A helical minibinder for ribosomal protein uL10

An aspartate in a loop of the target lay among charged and nonpolar binder side chains, flanked by a phenylalanine and, close by, another aspartate. The target was large ribosomal subunit protein uL10 from Candidatus Marinimicrobia, and the binder was a helical protein of 71 residues. All structures and changes in binding were computed, not measured.

Target sequence: MPNTKNIQAVEVLEGKLSKASSAFFTDYMGLNSAELSILRTKFHEAGIEYRVVKNTLMAYTAKKLGFEGLENILQGPTAVALGYSDPTAAARVIKDFLKGVGKVKERPAVKGMIFDGDVYGADKFDVIANLPTKEELLARLLGGLQSPMQSVMSVLQAPMRDLVGVLTSLNESKN

Starting binder: DFEEMFEEFRVVIRLARRDKKKAKREYKKLKRKPKRLLERMKREGVSEDLYNLYLLLFAEEVTRFRRVINS

The binder's third helix supplied most of the interface, running from the target's Leu137 and Leu141, past that aspartate, Asp116, to Ser18. Each trial mutated the template, meaning the best design so far. Mutated residues always belonged to the binder.

1. T63R+R66K replaced Thr63, which rested on target Ser21, and Arg66, which lay against target Ser18 and Phe67 and hydrogen-bonded to the Leu17 backbone. Binding after these mutations was predicted to be greatly reduced. No reliable pose emerged. Crowding at position 63 or loss of arginine's hydrogen-bonding geometry at 66 could have been responsible.

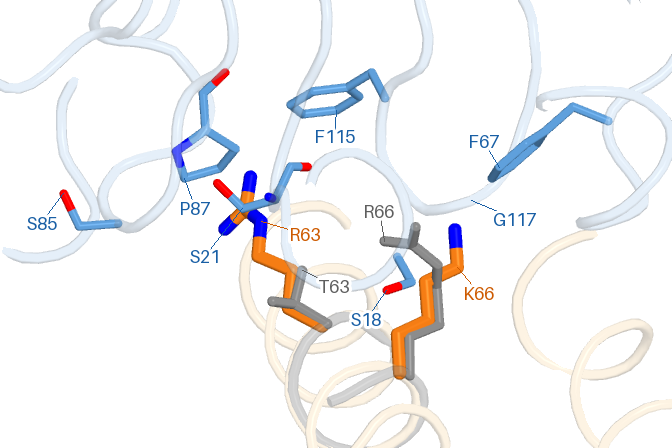
T63R+R66K laid onto the template's pose, with old side chains gray, new ones orange and target residues, including Ser18, Ser21 and Phe67, blue. These views use one predicted model apiece and draw its polar contacts as dashes; the text counts only contacts that most of the models share.

2. T63Y changed only the threonine beside target Ser21. With it introduced, the computed verdict for binding was impairment. The binder could not be placed with confidence. Tyrosine, like arginine, is much larger than threonine, suggesting limited room here.

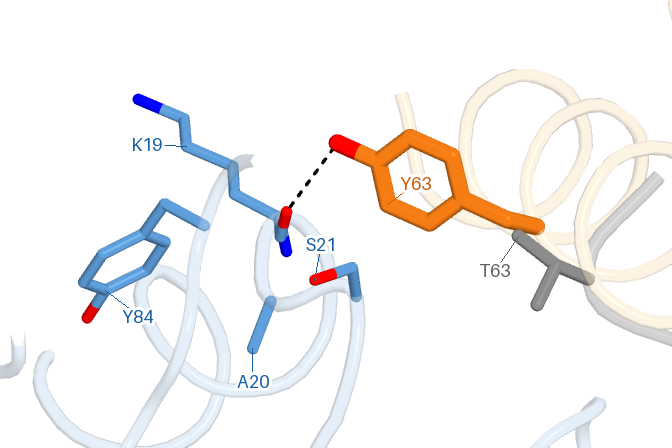
T63Y beside target Lys19, Ala20, Ser21 and Tyr84.

3. L56N altered a leucine that lightly brushed target residues including Pro87, Phe115, Leu131 and Leu137. The predicted outcome was a large loss of affinity. No dependable pose remained. Slight as its contacts were, the leucine probably covered a largely nonpolar patch where an amide would be costly to bury.

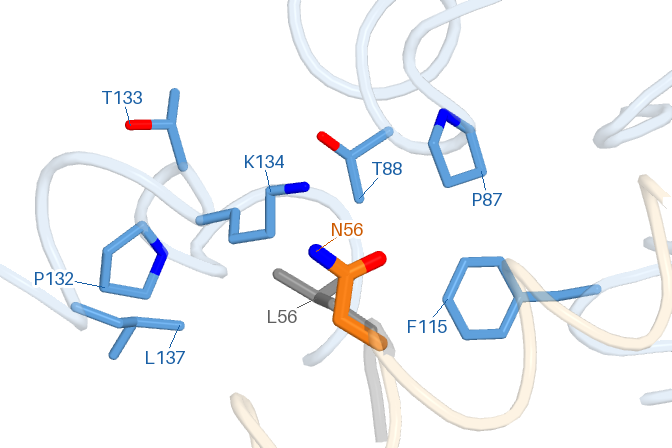
L56N laid onto the template's pose, near target Pro87, Phe115 and Leu137.

4. L50N+L56W changed the same leucine along with Leu50, which sat against target Leu141 and Asn171. Modelled binding after this pair fell sharply. The complex had no well-defined arrangement. Asn50 may have sacrificed hydrophobic contact, or Trp56 may have been too bulky.

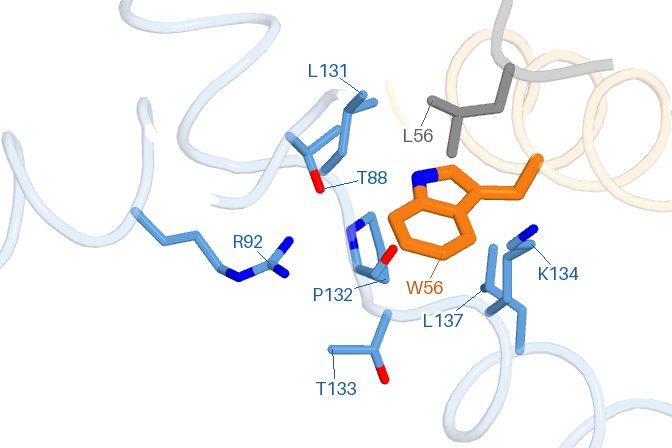
L56W near target Thr88, Arg92, Leu131 and Leu137.

5. K31M+A59R replaced Lys31, salt-bridged to target Asp118, and Ala59, which touched target Asp116. With both introduced, the predicted verdict was severe impairment of binding. No trustworthy pose was found. Methionine could not keep the salt bridge, and arginine, despite the acid nearby, may not have fitted.

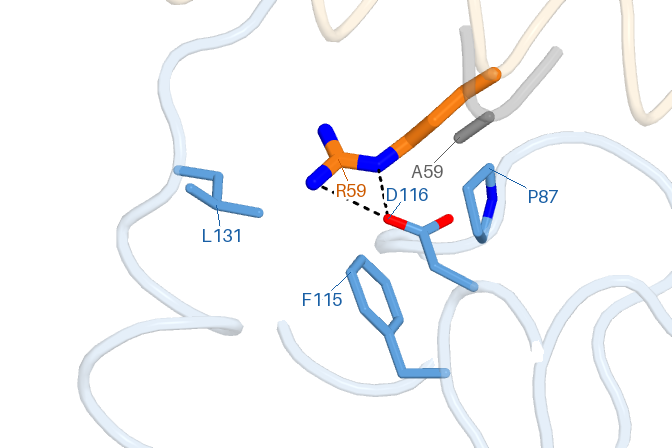
A59R near target Pro87, Phe115, Asp116 and Leu131.

6. E3A+N70H changed both ends of the binder. Glu3 had touched target Arg161 and Val164 and hydrogen-bonded to the Gly165 backbone, while Asn70 had touched target Ser18. The predicted outcome was a gain of affinity, and this design became the template. Ala3 kept Val164, and His70 reached target Leu65 as well as Ser18. The ring's added packing may have helped, but neither mutation was tested alone.

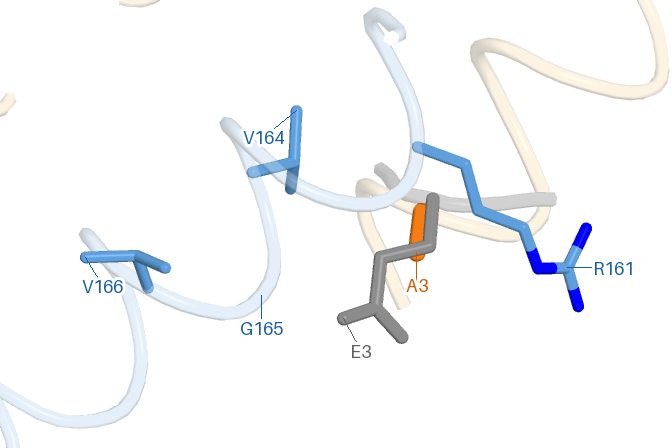
E3A beside target Arg161, Val164 and Gly165.

7. L56E placed an acid where leucine had grazed the patch around target Pro87 and Leu137. Binding after L56E was predicted to be much weaker. Its pose was unresolved. As with asparagine, the likely cost was stripping water from a polar group in nonpolar surroundings.

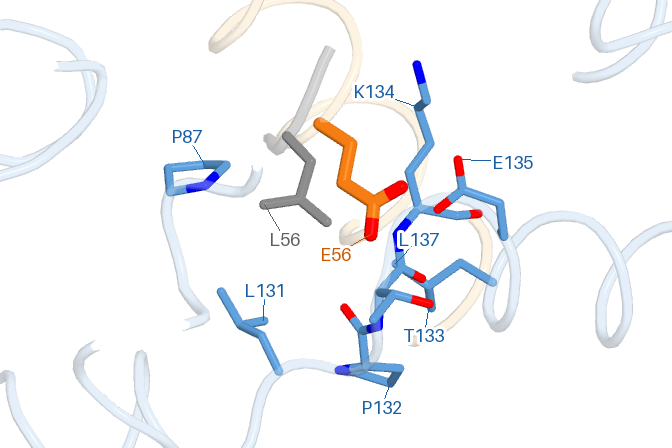
L56E laid onto the template's pose, near target Pro87, Lys134 and Leu137.

8. A59L enlarged the alanine against target Asp116. With leucine introduced, the computed verdict was impaired binding. Leu59 reached target Pro87 and Phe115, and the pose shifted. Binder Tyr27 and Lys31 gained contacts with Asp116, but binder Leu53, Tyr54 and Leu55 lost target Lys134, Val164 and Phe115, respectively. The extra bulk apparently unseated the helix.

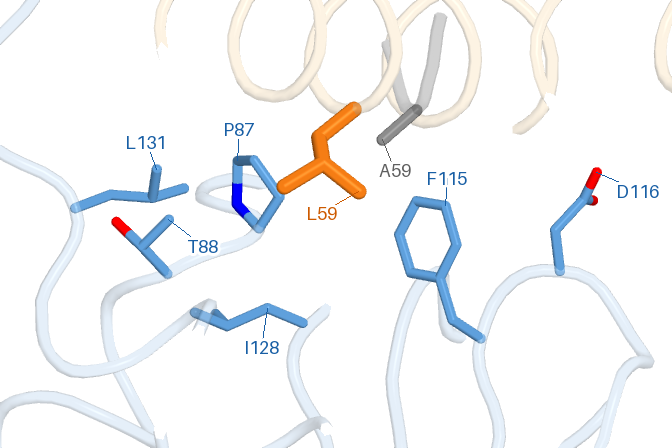
A59L near target Pro87, Phe115 and Asp116.

9. D49S+L56F replaced the lightly touching Leu56 together with Asp49, which lay against target Leu137 and Leu141 and formed a salt bridge with Arg140. The predicted outcome was a steep loss of affinity. No convincing pose resulted. The missing charge, an ill-fitting ring or both could have explained it.

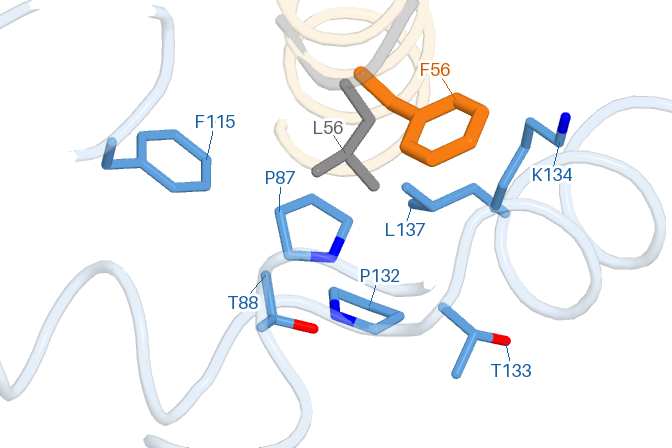
L56F laid onto the template's pose, near target Pro87, Phe115 and Leu137.

10. V46A shortened a loop residue that just reached target Asn171. Binding after V46A was predicted to improve, and the mutation entered the template. Ala46 made no persistent target contact, and binder Tyr54 lost a hydrogen bond to target Thr168. These contacts did not explain the gain.

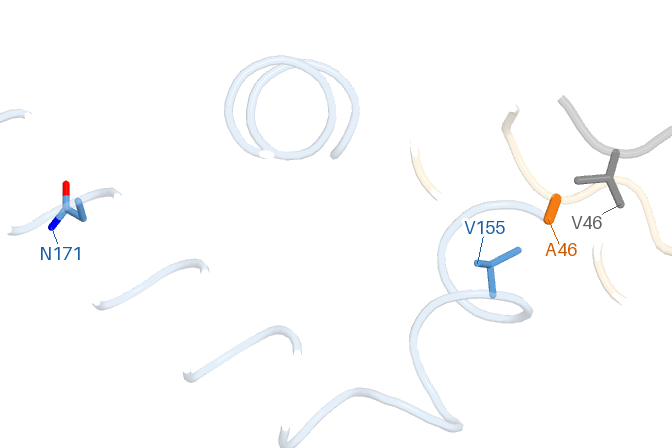
V46A with target Val155 and Asn171.

11. K24R+P34A altered second-helix residues that had no lasting contact with the target. With both introduced, the computed verdict for binding was improvement, and both were kept. Neither new residue engaged the target, but binder Lys31 gained a hydrogen bond to the target's Gly117 backbone, and binder Phe58 met Asp116. Removing proline may have regularized the helix, although its effect was not isolated.

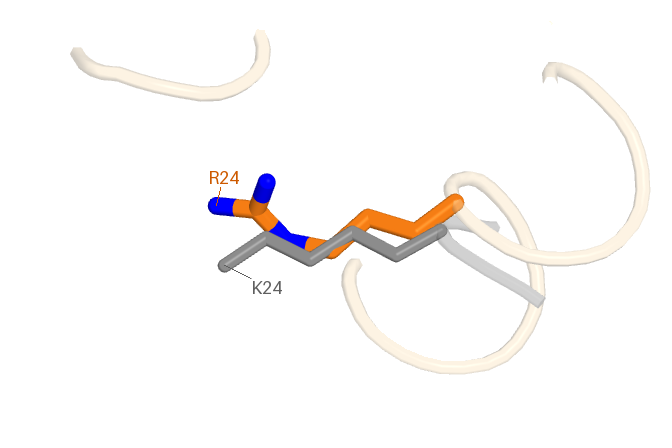
K24R, with no target residue close enough to be drawn.

12. A46M+N52I replaced Ala46, which in this template grazed target Asn171, and Asn52, which rested on target Leu131 and Leu137. The predicted outcome was a large loss of affinity. Met46 still only skimmed Asn171, and Ile52 added target Pro132. Binder Lys31, however, lost its Gly117 bond, and binder Leu55 lost Phe115. One or both mutations may have disturbed the seating against that stretch of the target.

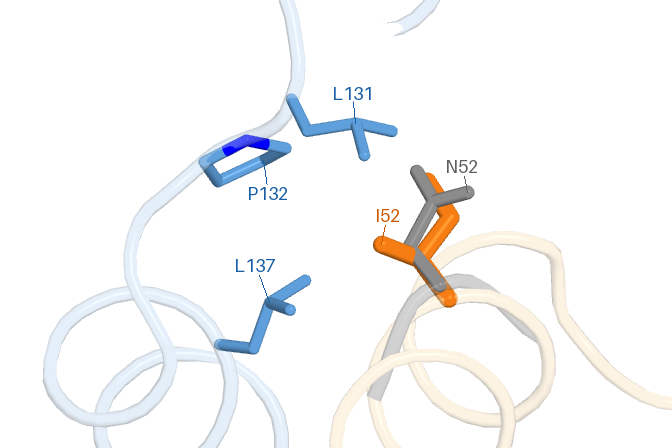
N52I beside target Leu131, Pro132 and Leu137.

13. L37M+Y54F changed Leu37, which had no stable target contact, and Tyr54, which lay on target Val164 and Leu167. Modelled binding after this pair improved, and both were carried forward. Met37 remained outside the interface, while Phe54 kept the same partners. With the Thr168 hydrogen bond already gone, the hydroxyl may have been a burden on a nonpolar surface, though Met37 could also have contributed.

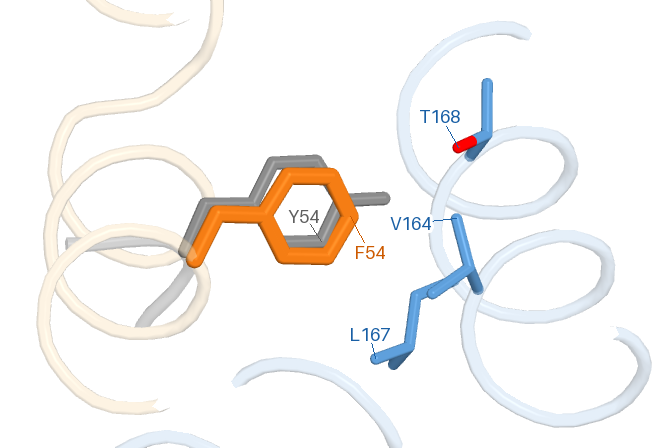
Y54F beside target Val164, Leu167 and Thr168.

14. D49L+R66N replaced the aspartate paired with target Arg140 and the arginine now hydrogen-bonded to the target backbone at Leu17 and Ala20. With these introduced, the predicted verdict was severely impaired binding. Leu49 preserved the packing without the salt bridge, and Asn66 only brushed target Ser18 and Phe67. Losing either polar anchor, or both, was the probable cause.

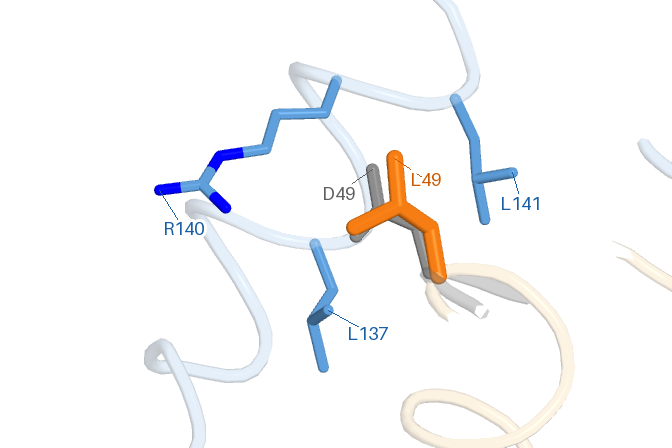
D49L beside target Leu137, Arg140 and Leu141.

15. K31Q+A59W changed the lysine that held target Gly117 and Asp118, and the alanine against Asp116. The predicted outcome was a major loss of affinity. Gln31 hydrogen-bonded to the Asp116 backbone, Trp59 added target Pro87 and Phe115, and binder Leu57 gained target Leu163. Yet the salt bridge vanished, and binder Leu55 lost Phe115, as it had with A59L. Lost charge and excess bulk plausibly outweighed the new contacts.

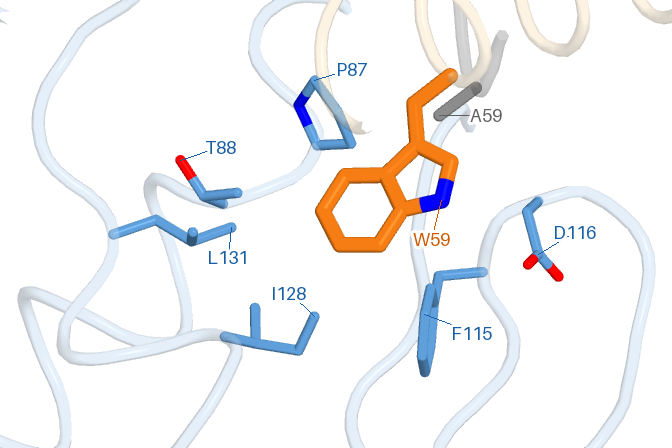
A59W near target Pro87, Phe115 and Asp116.

The best design came from trial 13 and carried E3A+K24R+P34A+L37M+V46A+Y54F+N70H. It was predicted to bind far better than the starting binder, and its interface was modelled with confidence.

Final binder: DFAEMFEEFRVVIRLARRDKKKARREYKKLKRKAKRMLERMKREGASEDLYNLFLLLFAEEVTRFRRVIHS

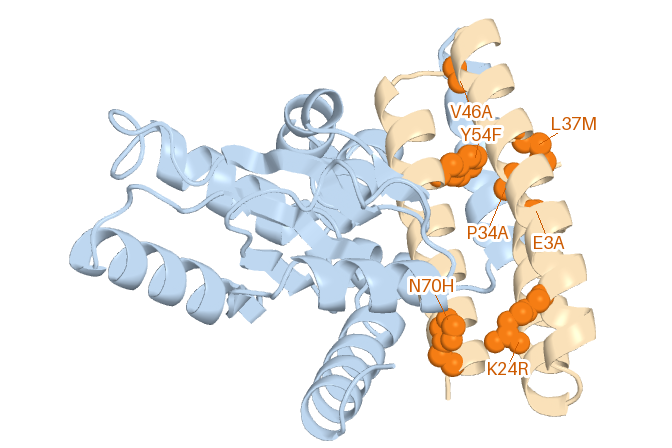
The final complex, with the target pale blue, the binder pale orange and side chains that differ from the start as orange spheres.

The predictions favored a nonpolar helical face held by polar anchors. Binder Leu50, Leu53, Phe54 and Leu57 covered the target's helical surface at Leu137, Leu141, Met160, Val164 and Leu167, while binder Leu55 met Phe115. Lysines at binder positions 31 and 35 complemented the target's Asp116 and Asp118 loop, an aspartate at 49 paired with target Arg140, and Glu60 paired with target Lys134. Arginines at 66 and 67 hydrogen-bonded to the target backbone. Every variant that changed binder position 31, 49 or 66 fared much worse, though always alongside another mutation.

At closely fitted binder positions, the predictions favored leucine at 56, alanine at 59 and a small side chain such as threonine at 63. They weighed against polar groups at 56, possibly aromatic rings there too, and added bulk at 59 or 63. At position 59, reaching more of the target did not make up for disturbing the contacts around it.